The target was a cytochrome c from Gammaproteobacteria incertae sedis, with this sequence: MRREIRYICLGLFLPLSMNGSVQAETDTAAELQDHRQLVEMPAKTRALMRADMQDHLAALTTIFALLADDQYEKAGEVAEQRMGKSTMGKHRESGVPPGRYMPLAMRELGWGMHESASELAEVAKQGDVNKTYTALQKLTAGCVGCHMAYRTR

The starting design was a 71-residue minibinder: NEEKEKFRFFLIIILGDYYENEDIKEFKKASVEELAKVLAELAEKIEKEKPGSLTAKEFRELVEYYKKNFQ

Predicted complex (target, then binder):
């Protein structure tokens, strides 16, 4: 039996079928863009995850700025402090930790992302631009993998 | 051995979503074998509370992965 992994973004239709009406765009968007697996979670949990996603984007912006300024070790420190393995479990005492509501495959992607951030922190200490961008690509690929597979709403 | 330690840490992270901080302190000291046993017990508890639970099934599969790869 083949694996039943569904790939997102297949079967996109041309925008020309849209009439500029919100109704037409809404129907097409739902059919074409949202094959992601819905992950049911409490509203408080969704708010925690949204805040984390915003913080991770801000962290990436800071990492890029530090790398552009040749501050490789500091960029790695930001990666660890904001996204690394040391940040896992930060919502445990919330009563609604996000991991409780995630399917195992999603948890594996999340752990892989945190691990990649910690790897970036270690690699960046070497000051090698190619190794650092390779680690950064691995980190951001983890972000893409989860965001293309799962939705919370 | 390195893979075993990564797996052990993964189990601690998973269990941390279901246990109190005092239990997590003990999990950090536990062997992967002990953690897999805790996970199996948790899966059984979840199954009793919600028969057919996807979470319980996934945890049982993770225990089987441990047995196949690290036992």

The site lay mostly on the target's helices. Met88, Pro97, Leu104 and Trp111 offered nonpolar surface among charged residues such as Arg92, Glu93, Arg100, Arg107 and Glu115. The binder laid its first helix across this patch, with support from its second and fourth helices.

Every structure and every effect on binding described here came from computation, not experiment. A script made each mutant from the best design so far, which we will call the incumbent.

The first mutant was Ile24→Val, in the binder's second helix, where the isoleucine rested against the target's Arg92. The substitution was predicted to be helpful, and this mutant became the incumbent. Valine kept the contact, while binder Asn21 gained a hydrogen bond to Arg92 and binder Ile14 a backbone hydrogen bond to target Arg107. The shorter side chain may have let its neighbours settle closer.

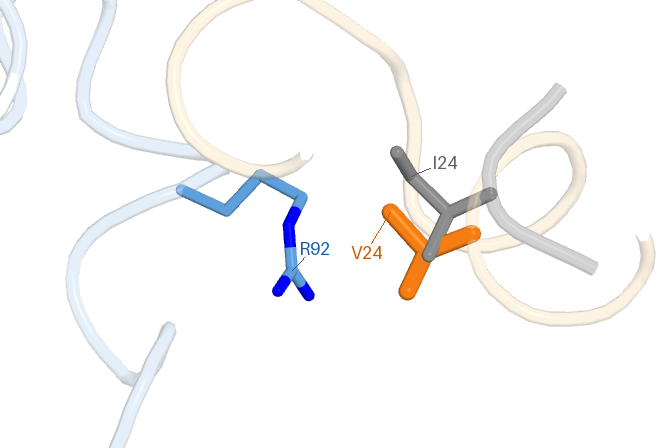
Ile24→Val is shown with the old side chain in gray, the new one in orange and the target's Arg92 in blue. Only one of the repeated predictions is pictured each time, with dashes for its possible hydrogen bonds; the text follows the consensus of the predictions, so the two can differ.

Next came Ile14→Tyr, in the first helix. Besides making that backbone bond, the isoleucine lay against the target's Leu104 and Arg107. This was predicted to be harmless but no improvement, so the incumbent stayed. Tyrosine reproduced those contacts, although binder Lys6 lost touch with target Trp111. Apparently the ring could be accommodated without adding anything.

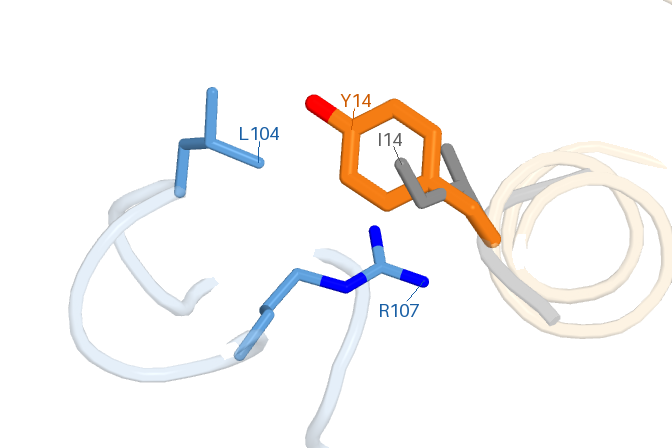
Ile14→Tyr is shown beside the target's Leu104 and Arg107.

Asp17→Asn altered a first-helix residue that nestled against the target's Pro97, Gly99 and Arg100, with a backbone hydrogen bond to Arg100 and a salt bridge to Arg107. It was predicted to be severely harmful, and the binder could no longer be placed reliably. Asparagine has nearly the shape of aspartate but no charge, which suggests that the charge pairing with Arg107 mattered.

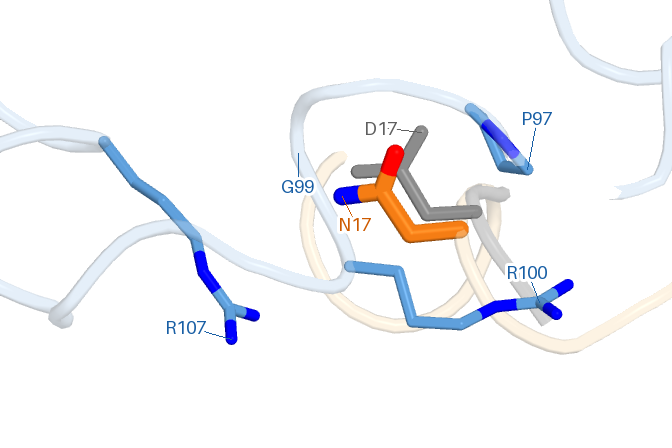
Asp17→Asn appears among the target's Pro97, Gly99, Arg100 and Arg107.

Near the start of the same helix, Lys6→Met replaced a lysine that leaned on target Trp111. The prediction was that this would be harmful, and no dependable pose emerged. Methionine can also lie against an aromatic ring, so the missing charge was a plausible cause: in the starting design, this lysine had paired with target Glu115.

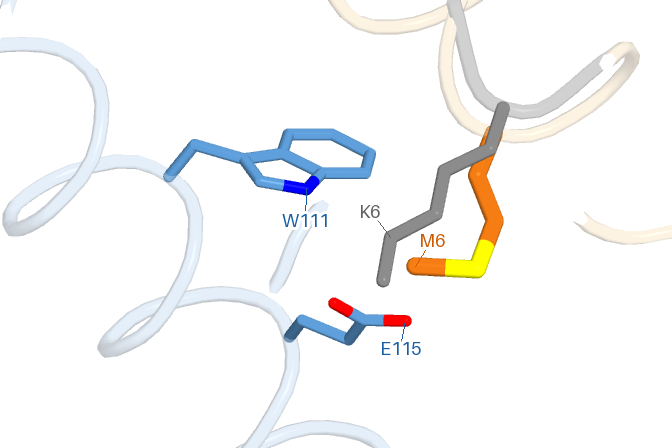
Lys6→Met is drawn with the target's Trp111 and Glu115.

In the second helix, Asn21→Val changed a residue that hydrogen-bonded to the target's Arg92 and Glu93. This one was predicted to be very harmful. The binding geometry became uncertain, probably because valine's side chain can neither donate nor accept a hydrogen bond, whereas an amide does both and so suits a neighbouring acid and base.

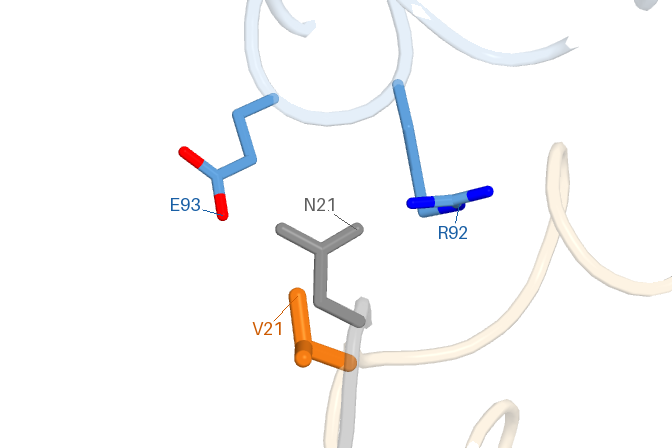
Asn21→Val is shown next to the target's Arg92 and Glu93.

Ile14→Trp returned to the isoleucine lying against target Leu104 and Arg107. The calculation rated it strongly harmful and found no convincing placement for the binder. Since tyrosine had been tolerated, an aromatic ring as such was unlikely to be the trouble. The broader, fused rings of tryptophan may have exceeded the available room.

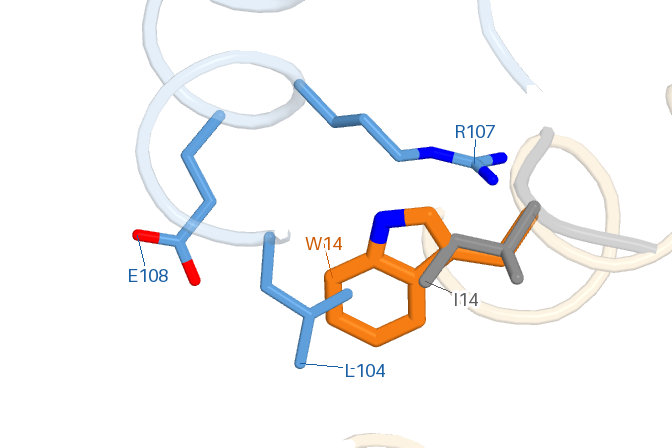
Ile14→Trp appears with the target's Leu104, Arg107 and Glu108.

Phe9→Glu put an acid in place of a first-helix ring that only grazed target Trp111. It was predicted to be helpful and was carried forward. The binder shifted on the target, but glutamate likewise made only a glancing contact with Trp111, so the contacts did not explain the gain. Replacing an underused hydrophobic group with one comfortable in water may have contributed.

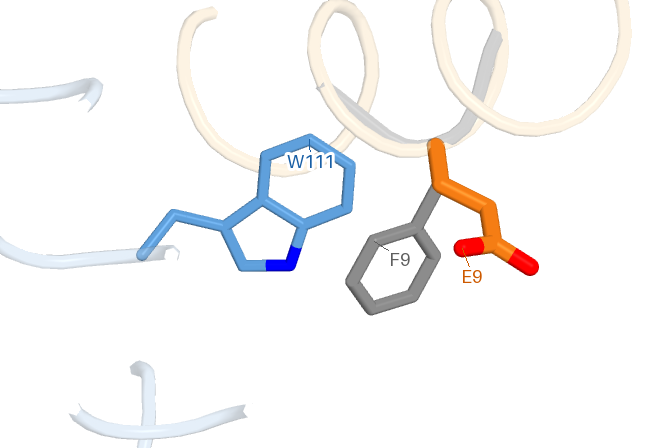
Phe9→Glu is shown near target Trp111, with the old binder laid onto the new pose.

Glu2→Trp lay in the loop at the binder's amino terminus, where the glutamate had no lasting contact with the target. The substitution was predicted to be harmless, with no real gain, and was not kept. The pose moved, but tryptophan found no consistent partner either, which probably explains why so different a side chain mattered so little.

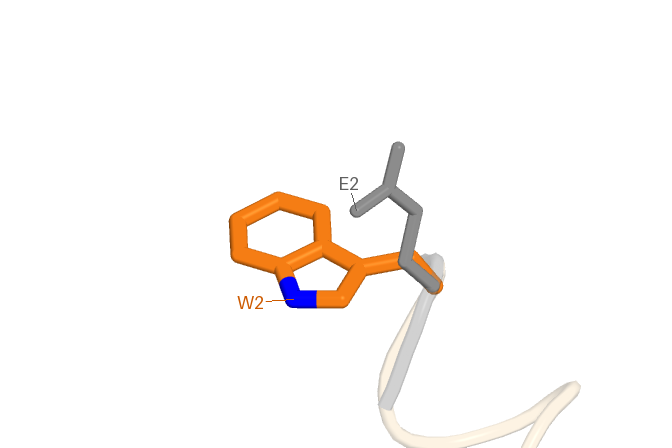
Glu2→Trp is shown with no target residue close enough to be drawn.

Phe10→Leu changed a first-helix ring that spanned the target's Leu104, Glu108 and Trp111. Its predicted effect was very harmful. Leucine reached only Trp111, and the binder shifted. Binder Asn21 picked up packing against target Glu93, but binder Lys6 lost both Trp111 and its salt bridge to Glu115. Hydrophobicity alone seemed insufficient here without the reach and flat face of the ring.

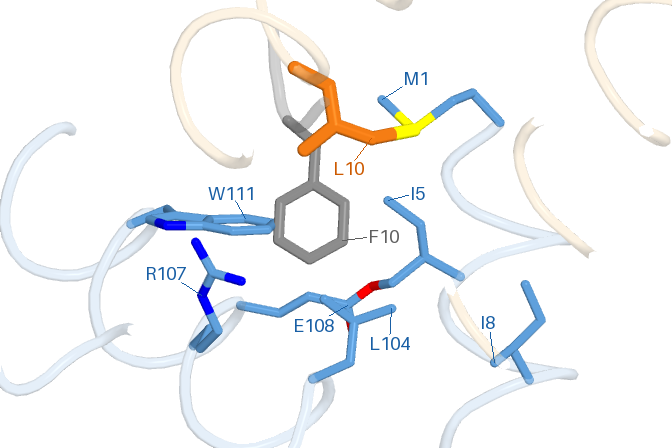
Phe10→Leu is drawn with nearby target residues, including Leu104, Arg107, Glu108 and Trp111.

With Ile14→Arg, a long, charged side chain replaced the isoleucine that still touched target Leu104 and Arg107. This was predicted to be severely harmful, and it left the pose unresolved. A positive charge would probably be unwelcome between a leucine and another arginine, where uncharged isoleucine and tyrosine had both fitted.

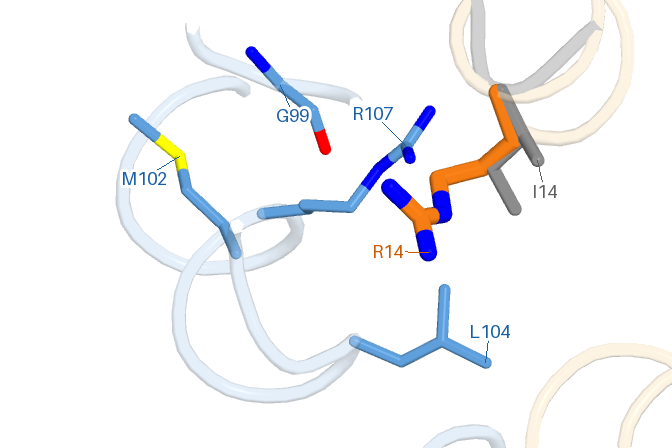
Ile14→Arg is laid onto the earlier design's pose, beside the target's Gly99, Met102, Leu104 and Arg107.

Leu54→Glu took us to the binder's fourth helix and a leucine with no persistent target contact. It was predicted to be harmless, and the incumbent was retained. Glutamate did not engage the target steadily either, so this position seemed to have little bearing on the interface.

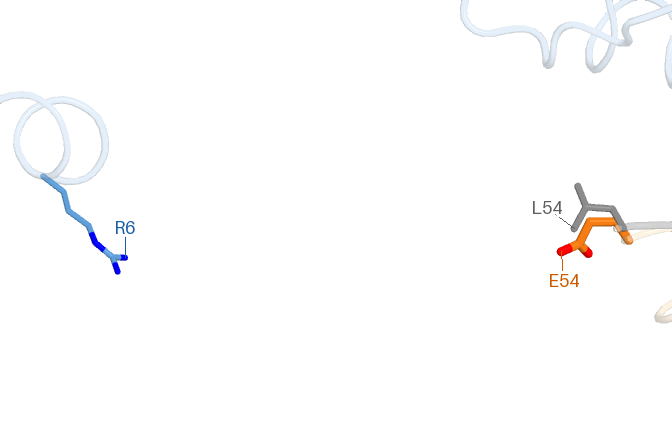
Leu54→Glu is shown with the target's Arg6.

Asp17→Val revisited the aspartate that sat against target Pro97, Gly99 and Arg100 and paired with Arg107. The model judged it very harmful and gave no trustworthy pose. Like asparagine, valine could not supply a negative charge, and its nonpolar surface apparently offered no compensation.

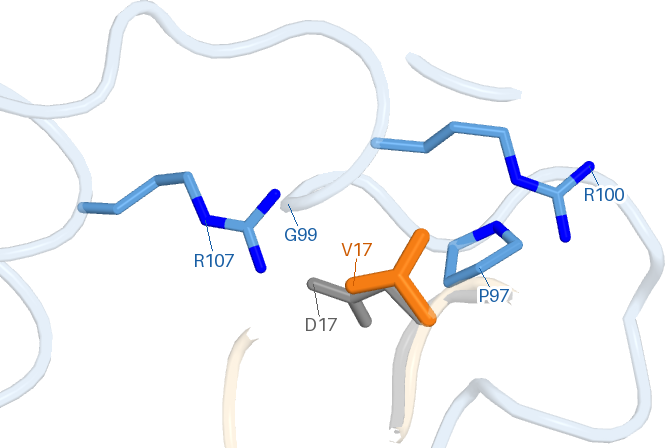
Asp17→Val is laid onto the earlier design's pose, among the target's Pro97, Gly99, Arg100 and Arg107.

Ile13→Thr changed a first-helix residue in contact with the target's Met88 and Trp111. It was predicted to be helpful, and the mutant took over as incumbent. Threonine kept both contacts and added a backbone hydrogen bond to target Arg107. As the pose shifted, binder Glu9 formed a salt bridge with target Lys85, while binder Ile14 and Asp17 gave up packing against Leu104 and Arg100, respectively. The smaller, still branched side chain may have allowed a seating with better polar contacts.

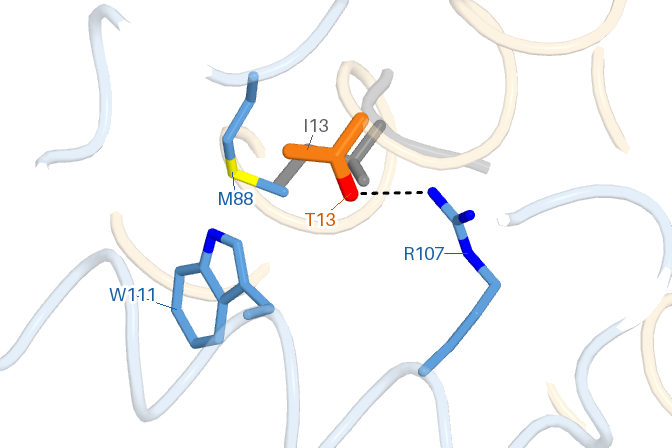
Ile13→Thr appears with the target's Met88, Arg107 and Trp111.

Glu9→Lys then reversed the charge of the residue paired with target Lys85. The reversal was predicted to be strongly harmful. Lysine merely brushed Trp111, and the salt bridge was gone, as was the one between binder Lys6 and target Glu115. Binder Ile14 and Tyr18 regained backbone-mediated hydrogen bonds to Arg107 and Arg100, but these apparently could not offset the lost pairs and the likely repulsion from Lys85.

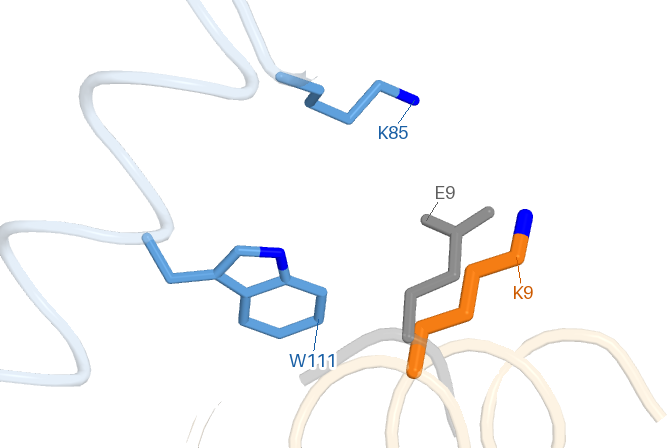
Glu9→Lys is shown beside the target's Lys85 and Trp111.

Asp17→Tyr placed a ring where aspartate touched target Pro97 and Gly99 and bonded to Arg100 and Arg107. This was predicted to be severely harmful, with no reliable binding arrangement. Bulk may have added to the problem, but the loss of negative charge was what tyrosine, valine and asparagine had in common.

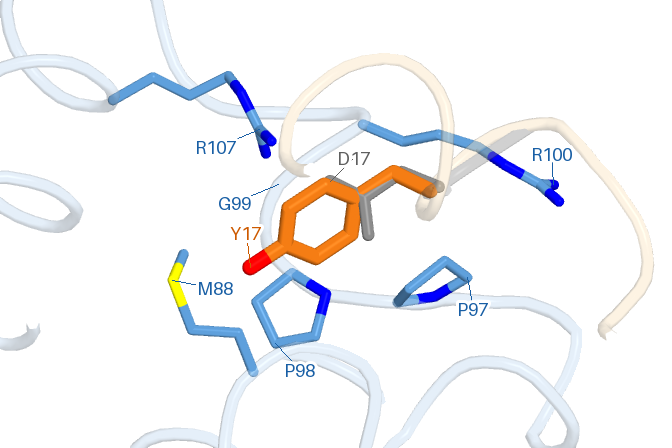
Asp17→Tyr is laid onto the earlier design's pose, near target residues including Pro97, Gly99, Arg100 and Arg107.

Phe10→Gln substituted a polar amide for the ring that covered target Leu104, Glu108 and Trp111. It came out as very harmful in the prediction. Glutamine, like leucine, held only Trp111. Binder Ile14 gained contacts with Arg107 and Trp111, and binder Asp17 traded packing on Pro97 for Arg100, but Glu9 lost its bridge to target Lys85. Both replacements thus pointed to a need for phenylalanine's broad surface.

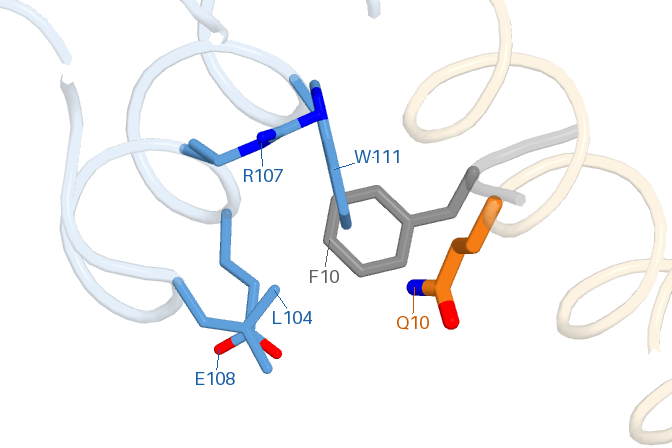
Phe10→Gln is drawn with the target's Leu104, Arg107, Glu108 and Trp111.

Glu2→Trp came up again, now on the incumbent carrying Thr13, where the loop glutamate still had no stable partner on the target. This time it was predicted to be helpful, and it was kept. Tryptophan settled against target Trp111, and binder Tyr18 regained its hydrogen bond to the backbone of Arg100. Only Ile13→Thr distinguished this mutant from the earlier one, so the altered pose had probably brought Trp111 within reach.

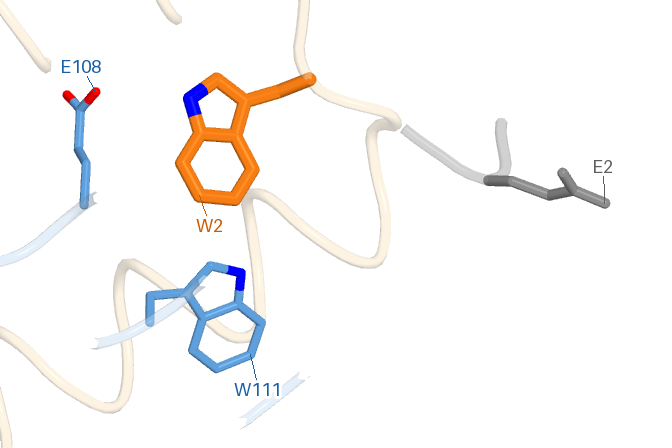
Glu2→Trp is shown near the target's Glu108 and Trp111, with the old binder laid onto the new pose.

Tyr18→Asp changed the first-helix tyrosine that lay along target Arg100 and hydrogen-bonded to its backbone. The substitution was predicted to be very harmful, and the binder's position could not be established. An acid might seem a natural partner for arginine, but aspartate was probably too short to reproduce either the packing or the hydrogen bond.

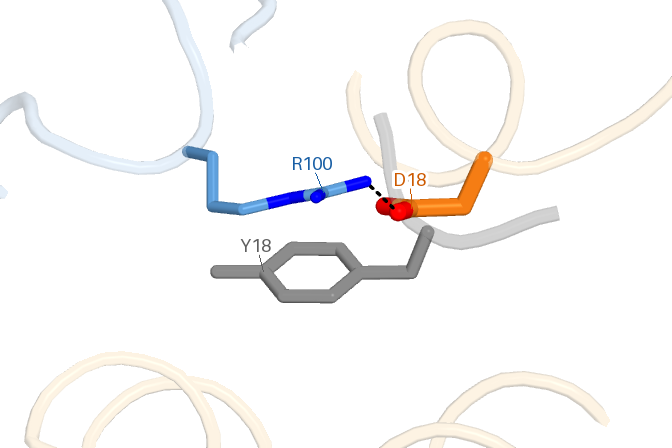
Tyr18→Asp is shown beside the target's Arg100.

The best design overall therefore carried Glu2→Trp/Phe9→Glu/Ile13→Thr/Ile24→Val. It was predicted to be far better than the start, and its interface was modelled with confidence.

Its sequence was: NWEKEKFREFLITILGDYYENEDVKEFKKASVEELAKVLAELAEKIEKEKPGSLTAKEFRELVEYYKKNFQ

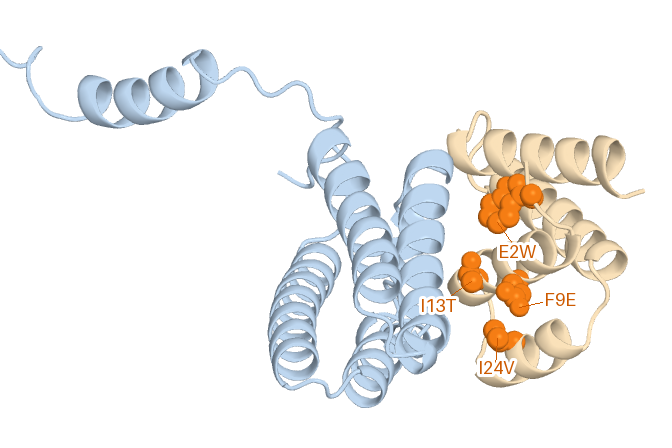
The whole final complex is shown with the target in pale blue, the binder in pale orange and the side chains that differ from the start as orange spheres.

So what did this target want from a binder? The predictions favored a first helix anchored by Phe10, spread across the target's Leu104, Arg107, Glu108 and Trp111, and by Asp17, a short acid paired with Arg107. They also favored Tyr18, long enough to reach the backbone of target Arg100, and the amide of Asn21, bonding to Arg92 and Glu93. Every replacement tried at these positions was predicted to be very harmful, even the conservative ones. The binder's Glu58 and Leu62 also met target Leu104, but their importance went untested.

Around that core, the predictions favored complementary charges, with binder Lys6 facing Glu115 and binder Glu9 facing Lys85. They preferred small, branched side chains at binder positions 13 and 24, threonine and valine respectively, and, once Thr13 was present, a tryptophan at position 2 against target Trp111. They argued against removing the charge at binder position 6 or 17, making position 9 positive, giving up the rings at 10 and 18 or the amide at 21, and putting tryptophan or arginine at 14.